Editing a minibinder against an HK97 gp10 family phage protein

The surface that the binder came to cover runs across several helices of the target, a neighbouring stretch of β-strand and the loops around them, and it mixes hydrophobic side chains with charged ones. The target is an HK97 gp10 family phage protein from Methanobrevibacter, possibly a single domain of it. All structures and outcomes here are computational predictions, and none comes from an assay.

Target sequence: MSMEALIDDATLLAGLQNKADRLPEELKNLVNTAAFAVDEEVKKAAPVVTGNLQGATSIDNLSDFEKRIFVDEGIAPYAIYVIKGTKAHDIYPKGIGTFHAGQQITKGSALWWPGADHPYRVVHHPGTEANDYFATGVANAQVDIDRAVDDFKSWIME

The starting binder had 64 residues, forming two helices with loops and a short strand between them.

Starting sequence: MRARKHAELLKILFEALEEIDGSTSPTSESWYDDSAIHISVAGRVLRRIARELRELIREAERER

Co-folded model of the target and the binder:
């Protein structure tokens, strides 16, 4: 084995040690990049008409290598129904009685909201179609995630 | 040859990656968990990288 071959092996080993030392930070950066992409795309995909879904969406930093994009139920407790949809159902006034589905309507008890043209004793809600905007956001984030993964692979192969 | 030594380097990095991947929470392998409105990023990203590193190692070992 020549002296140049021994020096080349030492150089290669030093490069390996440097990459091994850097690996935790590079993985942390990759996970952060993916989390930010998902957070951004989930917020873009959220239905705007409900108003609070974007503001309720946050990143939870569980560890250096584990991020979670979630909806704060304290801010948007209805988010699961947006995602899963609802079946047709009746809505009754909050009150002292029940009428059909366990609610009773009494004089002076009625449903009223901004934009209603009159108070209602019951509202027959036709249900809502499912809108899994989280899945949509993840799908839209894949381009940025793919790019970040490719950059990480390029760093590994250097 | 540099190709064989490169494969050995990749294996060492792959083992380090597996140790980090094994230390993360075993959260959902999907992007979405039905019981809660959240998406875990760590497991899916790390497993994707592990698969791609294995393939790179196999390619490097085939070169002579």
């Amino acid at each position: 084995m020549s002296m140049e071959a021994l020096i080349d092996d030492a150089t290669l080993l030093a490069g390996l040690q440097n990459k091994a030392d850097r690996l935790p930070e590079e993985l942390k950066n990759l996970v952060n990049t993916a989390a930010f992409a998902v957070d951004e795309e989930v917020k873009k995909a959220a239905p705007v008409v409900t108003g609070n879904l974007q503001g309720a969406t946050s990143i939870d930093n569980l560890s250096d290598f584990e991020k979670r994009i979630f909806v704060d139920e304290g801010i948007a407790p209805y988010a699961i129904y947006v995602i899963k949809g609802t079946k047709a159902h009746d809505i009754y006034p909050k009150g002292i009685g029940t009428f059909h589905a366990g609610q009773q309507i009494t004089k002076g008890s009625a449903l009223w909201w901004p934009g209603a043209d009159h108070p209602y004793r019951v509202v027959h809600h036709p249900g809502t179609e499912a809108n899994d905007y989280f899945a949509t956001g993840v799908a839209n984030a894949q381009v940025d995630i793919d790019r970040a993964v490719d950059d990480f692979k390029s760093w590994i192969m250097e | 040859m540099r190709a064989r030594k490169h494969a050995e380097l990749l294996k060492i990095l792959f083992e380090a990656l597996e140790e980090i991947d094994g230390s993360t929470s075993p959260t959902s392998e999907s992007w979405y968990d039905d019981s809660a409105i959240h998406i875990s990023v760590a497991g899916r990203v790390l497993r994707r990288i592990a698969r791609e590193l294995r393939e790179l190692i196999r390619e490097a070992e085939r070169e002579r």

Each variant was made from the best design so far, called the template, and compared with it. Edited positions always belong to the binder. The starting design had no reliably modelled position on the target, so at first its residues had no contacts that could be trusted.

The first variant combined K5→R in the binder's first helix, I39→P in its strand and A42→L in its second helix. Predicted binding was reduced, and the edits were dropped. No dependable pose emerged. Proline lacks the backbone NH that a strand uses for pairing, which makes it a suspect, but its effect could not be separated from the others.

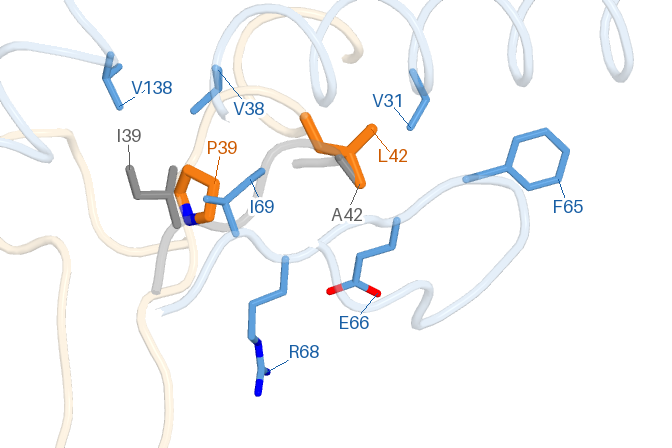
I39→P and A42→L near target V31, F65, E66 and I69, with old side chains in gray, new ones in orange and target residues in blue. Here and below, any dashes link polar atoms that lie close in one sampled model; the description keeps to bonds found in a majority of the models.

V41→A, on its own, trimmed a branched hydrophobic side chain in the second helix to a methyl group. This was predicted to impair binding, and valine stayed. The placement remained uncertain, so no lost contact could be blamed.

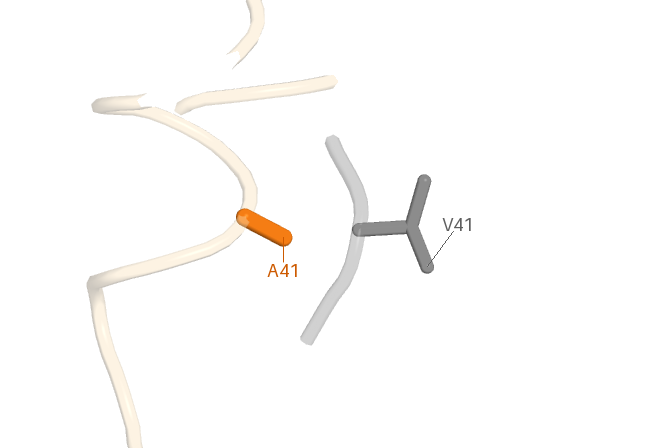
V41→A, with the old binder laid onto the new pose and no target residue near enough to draw.

V41→F put a large aromatic ring at the same position. Predicted affinity decreased, again without a reliable pose, and the template was retained. With both a smaller and a larger residue faring worse, valine's size or shape may have suited this spot.

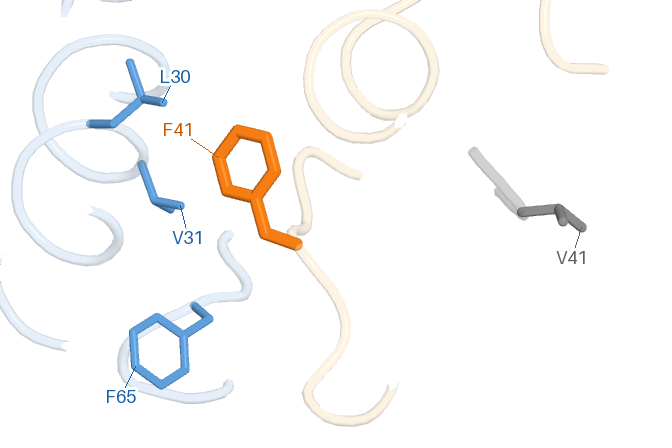
V41→F near target L30, V31 and F65, with the old binder laid onto the new pose.

Next came I39→L in the strand, with A42→V and I49→Y in the second helix. The variant was expected to be a weaker binder and was set aside. It had no settled position on the target, so contacts offered no explanation.

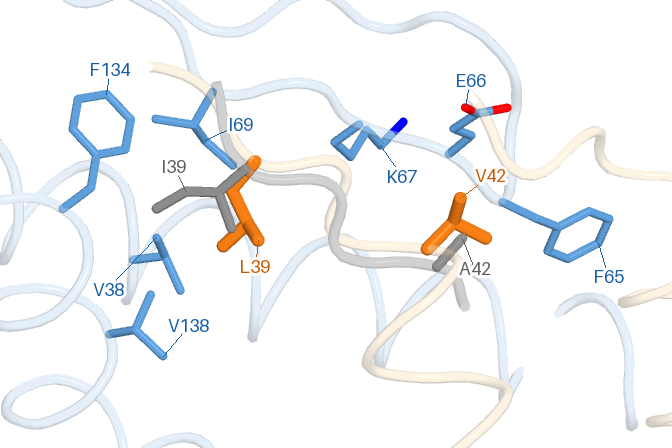
I39→L and A42→V near target V38, E66, I69 and F134.

Another variant paired I39→P with its strand neighbour S40→I and added I49→V. Predicted binding was reduced, and nothing was carried forward. Proline may again have disturbed the strand, though the complex was too uncertain to show it.

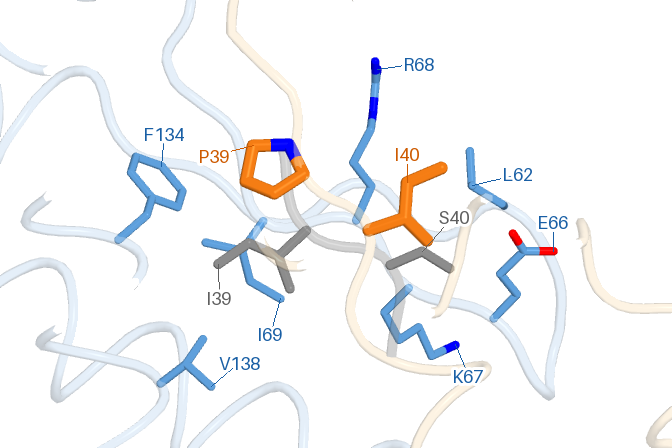
I39→P and S40→I near target L62, R68, I69 and F134.

R2→L and T24→D changed two loop positions, while I37→V shortened a strand side chain by one carbon. Predicted binding was essentially unchanged, and the template stayed. The binder still lacked a dependable pose, so this said little about any of these positions.

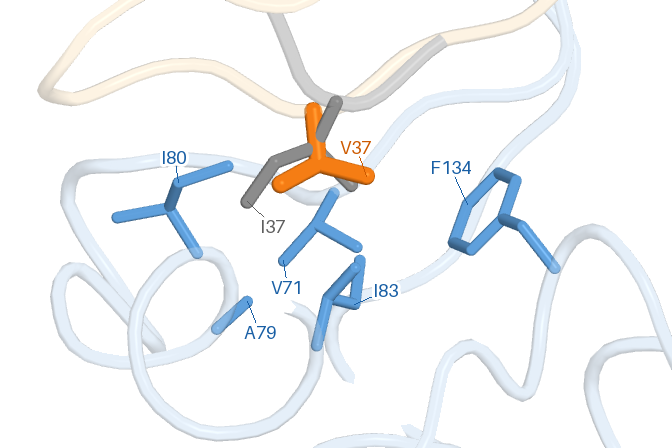
I37→V near target V71, A79, I80, I83 and F134.

R2→Y and Y32→N added an aromatic ring to one loop and removed one from another, alongside V41→F. Predicted affinity decreased, and the variant, still without a clear placement, was discarded. V41→F had been unfavorable alone and may have accounted for this.

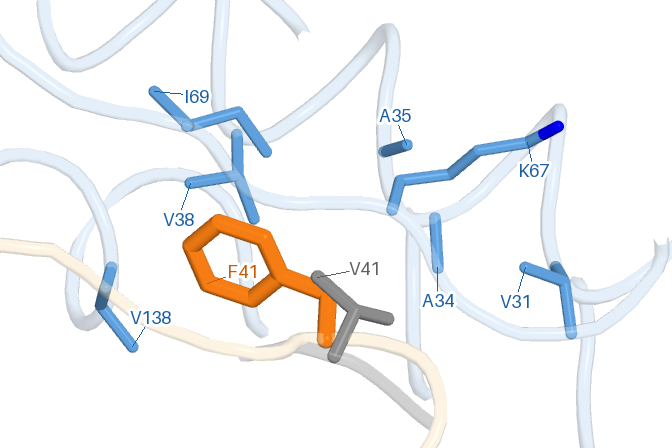
V41→F near target V31, A34, A35 and V38.

R2→Y was then combined with L13→I in the first helix and R48→N and E52→D in the second. The set was predicted to impair binding and was not kept. There were no trustworthy contacts to interpret, although all of the new helical residues favor a helix less than those they replaced.

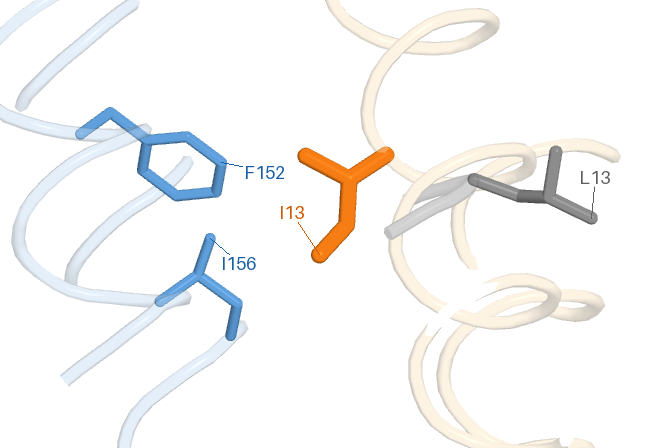
L13→I near target F152 and I156, with the old binder laid onto the new pose.

The following variant made L13→M and A16→E in the first helix and E52→L in the second. The modelled interface improved, and this became the template, the first with a well-defined pose. Binder M13 packed against target A20, L23, W155 and I156, binder E16 lay along target L23 and P24, and binder L52 rested on target K153. A flexible methionine can adapt to an uneven hydrophobic patch, and leucine can cover the hydrocarbon stem of a lysine. Either might have helped seat the helices, but no edit was tested alone.

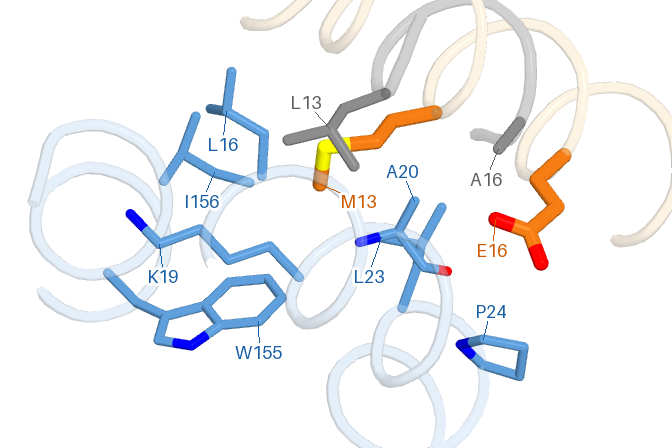
L13→M and A16→E among target A20, L23, P24, W155 and I156.

R2→I, L17→Q and L46→M were tried on this template. Binder R2 had packed on target L12 and binder L17 on target L27, while binder L46 grazed target L27, V31 and F65. The modelled interface deteriorated, and the edits were rejected. The pose became uncertain again. A polar glutamine facing target L27 was one plausible cause, though the other edits could have contributed.

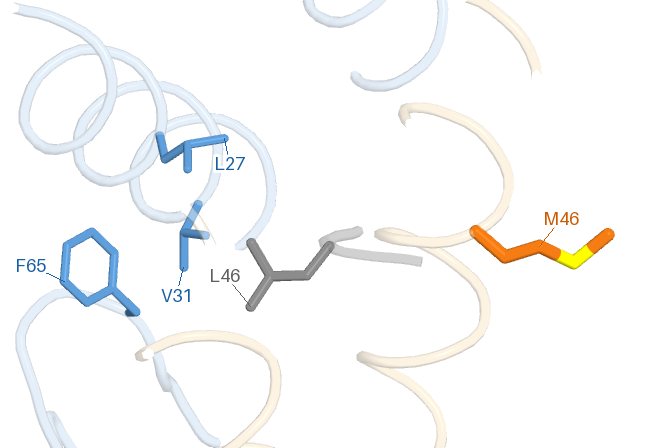
L46→M near target L27, V31 and F65, with the variant laid onto the template's pose.

L9→F, V41→Y and R48→H each altered a contact residue. Binder L9 had touched target L16. Binder V41 had sat against target A34 and A35, with a backbone hydrogen bond to target K67, and binder R48 had formed a salt bridge with target D146 while lying over V149. The variant was expected to be a weaker binder and was dropped. It could no longer be placed with confidence. Tyrosine may have been too bulky at position 41, in keeping with the phenylalanine result, and a short, mostly neutral histidine would be a poor substitute in the salt bridge.

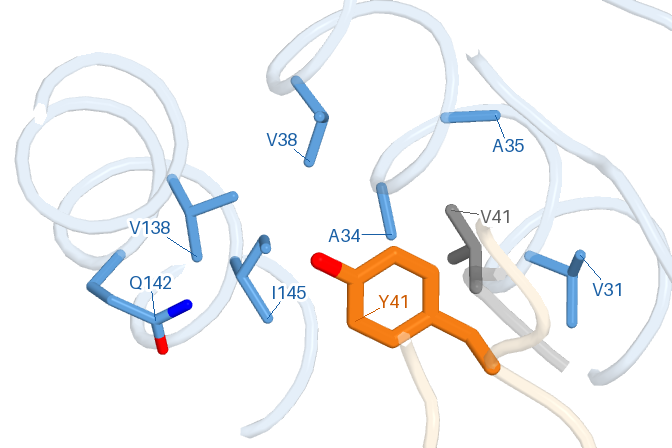
V41→Y near target V31, A34, A35 and V38, with the variant laid onto the template's pose.

A42→G removed the methyl group from a residue near the start of the second helix that had packed on target E66. Predicted affinity increased, and the edit entered the template. The backbones of binder G42 and G43 now both hydrogen-bonded to target E66. Glycine usually destabilizes a helix, but it costs less near the end, and here it probably let the glutamate approach the main chain. The earlier variants with leucine or valine here fit that reading, though they carried other edits and had no reliable pose.

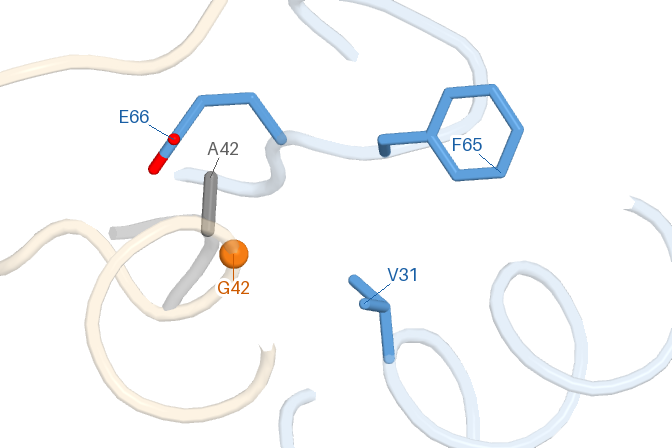
A42→G beside target V31, F65 and E66.

K5→Y, H38→R and L46→R came next. Binder K5 had made a salt bridge with target D9, binder H38 had packed on target R68 and F70, and binder L46 had touched target L27. Predicted binding was improved, and all three were carried forward. Binder Y5 traded the salt bridge for packing on target L12 and L16. Binder R38 kept the histidine's partners, despite bringing its positive charge close to target R68. Binder R46 still touched target L27, and added a hydrogen bond to the backbone of target F65 and a salt bridge with E66.

Arginine's greasy stem and charged tip seemed well suited to that boundary between hydrophobic and polar surface, although the gain belonged to the edits as a group. Packing also shifted nearby: binder L9 picked up target A20, and binder I20 took over from L17 on target L27, while binder M13 and T24 lost touch with target L23 and F65, respectively.

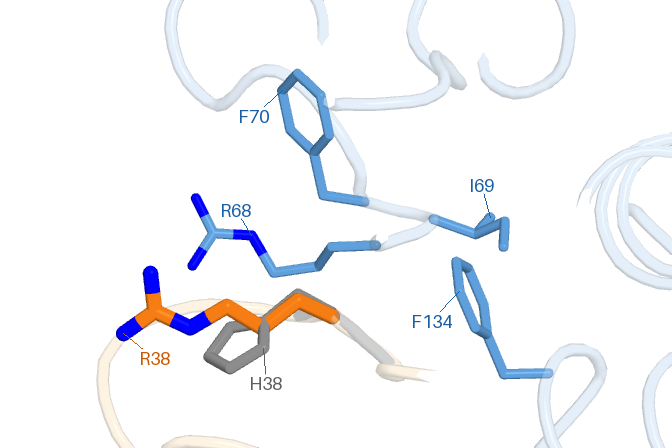
H38→R beside target R68, I69 and F70.

L17→V shortened a first-helix residue that by now only brushed target L23 and L27. Predicted affinity stayed about the same, so leucine was retained. Binder V17 packed on target L23, binder M13 regained that same partner and binder I39 gained packing on target I69, while binder R46 left target L27. These small rearrangements may have cancelled out.

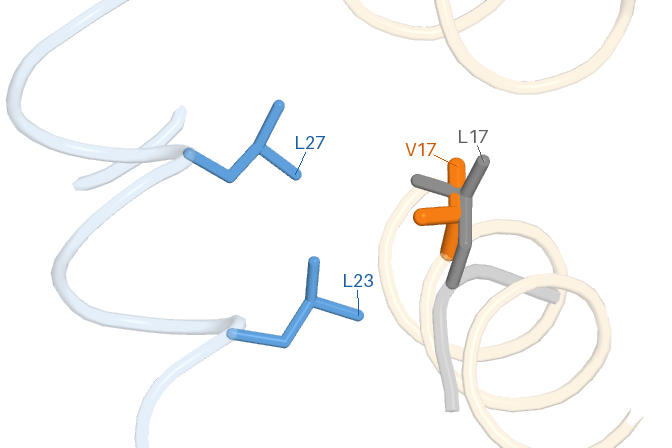
L17→V beside target L23 and L27.

R2→P, Y5→E and H6→A changed the binder's N-terminal end, and I39→Y changed its strand. Binder R2 no longer had a steady partner, Y5 lay on target L12 and L16, and H6 touched target M157. Binder I39 paired its backbone with target I69 and packed on target F134 and V138. The combination was predicted to improve binding and became the template.

Binder P2 and A6 made no lasting contacts, E5 kept only target L12, and binder L56 lost target M157. Binder Y39 preserved the strand pairing and packing while also reaching target V38, and binder T27 and V41 gained packing on target L62 and A34, respectively. Since the N-terminal end shed contacts, fuller coverage of the hydrophobic patch by tyrosine was the likeliest explanation, though it was never isolated.

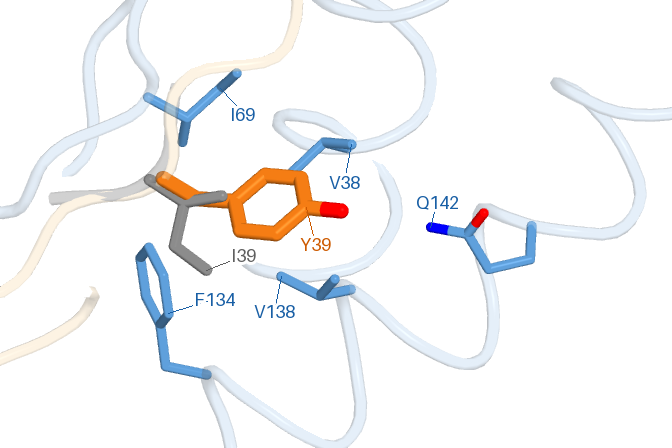
I39→Y among target V38, I69, F134 and V138.

E5→A removed the charge and most of the side chain from a residue resting on target L12. Predicted binding was practically unchanged, and glutamate stayed. Binder A5 still touched target L12, and binder L56 recovered target M157. The carboxylate apparently contributed little here.

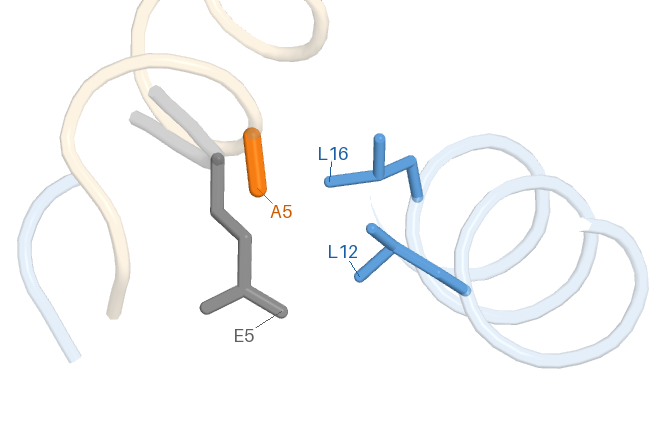
E5→A beside target L12 and L16.

I37→V was then tried by itself. Binder I37 had paired its backbone with target V71 and packed among target V71, A79, I80, I83 and F134. The variant was expected to be a stronger binder and was adopted. Valine kept all those contacts, while binder Y32 gained packing on target I80 and binder L56 on target M157. The smaller side chain, still branched and well suited to a strand, may have let the adjoining loop settle closer. The same edit had been part of a neutral variant earlier, when there was no defined interface for it to refine.

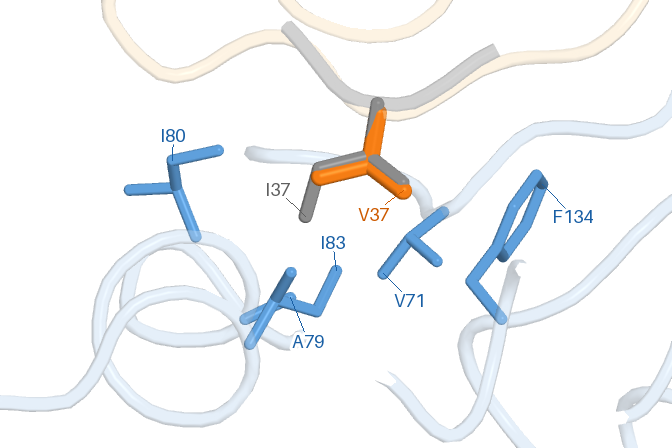
I37→V among target V71, A79, I80, I83 and F134.

L56→T replaced a leucine late in the second helix that packed on target M157. The modelled interface deteriorated, and leucine was kept. Binder T56 made only glancing contact with the methionine. Shorter, more polar and less comfortable in a helix, threonine probably covered this hydrophobic spot poorly.

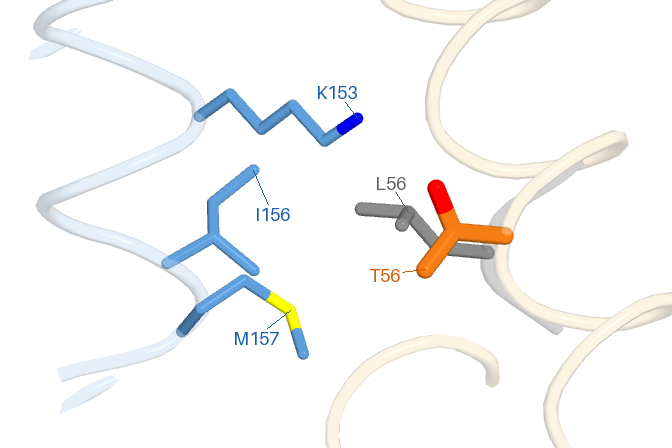
L56→T near target K153, I156 and M157.

E8→D and E16→M in the first helix were combined with S40→E in the strand. Binder E8 had packed on target L16. Binder E16 had lain on target A20 and L23, close to the like-charged D21, and binder S40 had just skimmed target E66, K67 and R68. Predicted affinity decreased sharply, and the template stood.

Binder D8 had no steady contact, while binder M16 packed on target A20, L23 and P24. Binder E40 touched target L62 and formed a salt bridge with R68, but also sat near the negative charge of target E66. The first helix gained some contacts, yet binder E5, L9 and I12 lost target L12, K19 and A20, respectively. Repulsion beside E66 and a shifted first helix could each have outweighed the new salt bridge, but the contacts did not single out a cause.

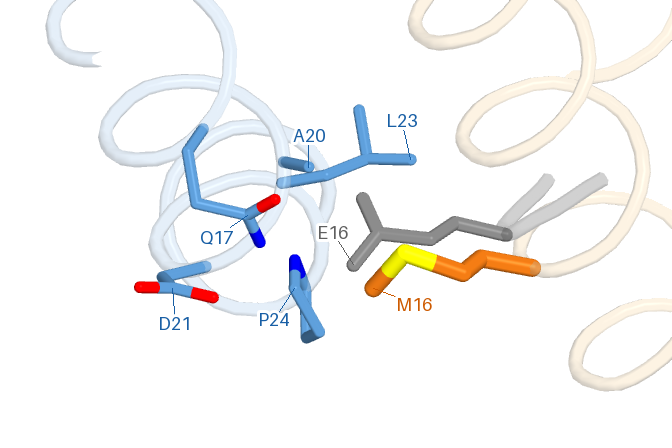
E16→M near target A20, D21, L23 and P24.

The best design overall was therefore the template produced by I37→V. It differed from the start by R2→P, K5→E, H6→A, L13→M, A16→E, I37→V, H38→R, I39→Y, A42→G, L46→R and E52→L. It was expected to be a far stronger binder than the starting design, and its interface was modelled with confidence.

Final sequence: MPAREAAELLKIMFEELEEIDGSTSPTSESWYDDSAVRYSVGGRVRRRIARLLRELIREAERER

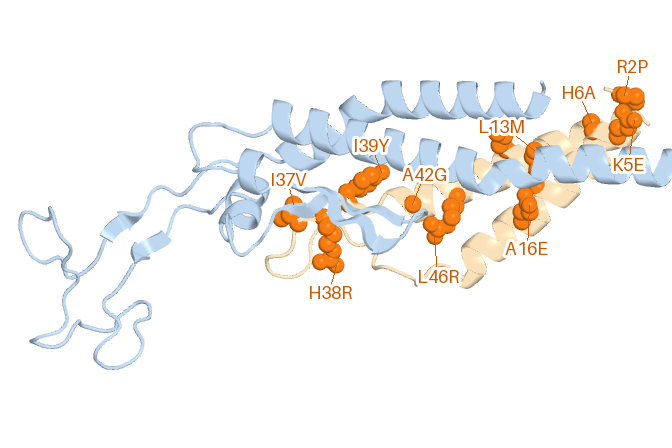
The whole final complex, with the target in pale blue, the binder in pale orange and side chains that differ from the start as orange spheres.

For this target, the predictions favor a binder whose backbone pairs with the exposed strand, through binder positions 37, 39 and 41 opposite target V71, I69 and K67. Their side chains should be matched in size to the hydrophobic surface alongside. Valine was preferred to isoleucine at 37, tyrosine fitted at 39, and valine fared better than alanine or an aromatic ring at 41. Glycine at 42 was favored, apparently because it opens the backbone to target E66.

Around this core, the modelled interface relied on hydrophobic residues in both helices: binder L9, M13 and I20 on the target surface from L16 to L27, and binder V45, I49, L52 and L56 on target L30, V31 and the stretch from F152 to M157. Binder W31 and Y32 covered target F134 and I80, binder R46 reached the backbone of target F65, and binder R48 paired with target D146, though none of these was tested singly. Positions 5 and 17 tolerated smaller side chains. The predictions argue against resizing V41 or putting threonine at 56. Less firmly, since these edits came in groups, they discourage proline in the strand, a polar residue at 17, loss of arginine at 48 and an acidic residue at 40, next to target E66.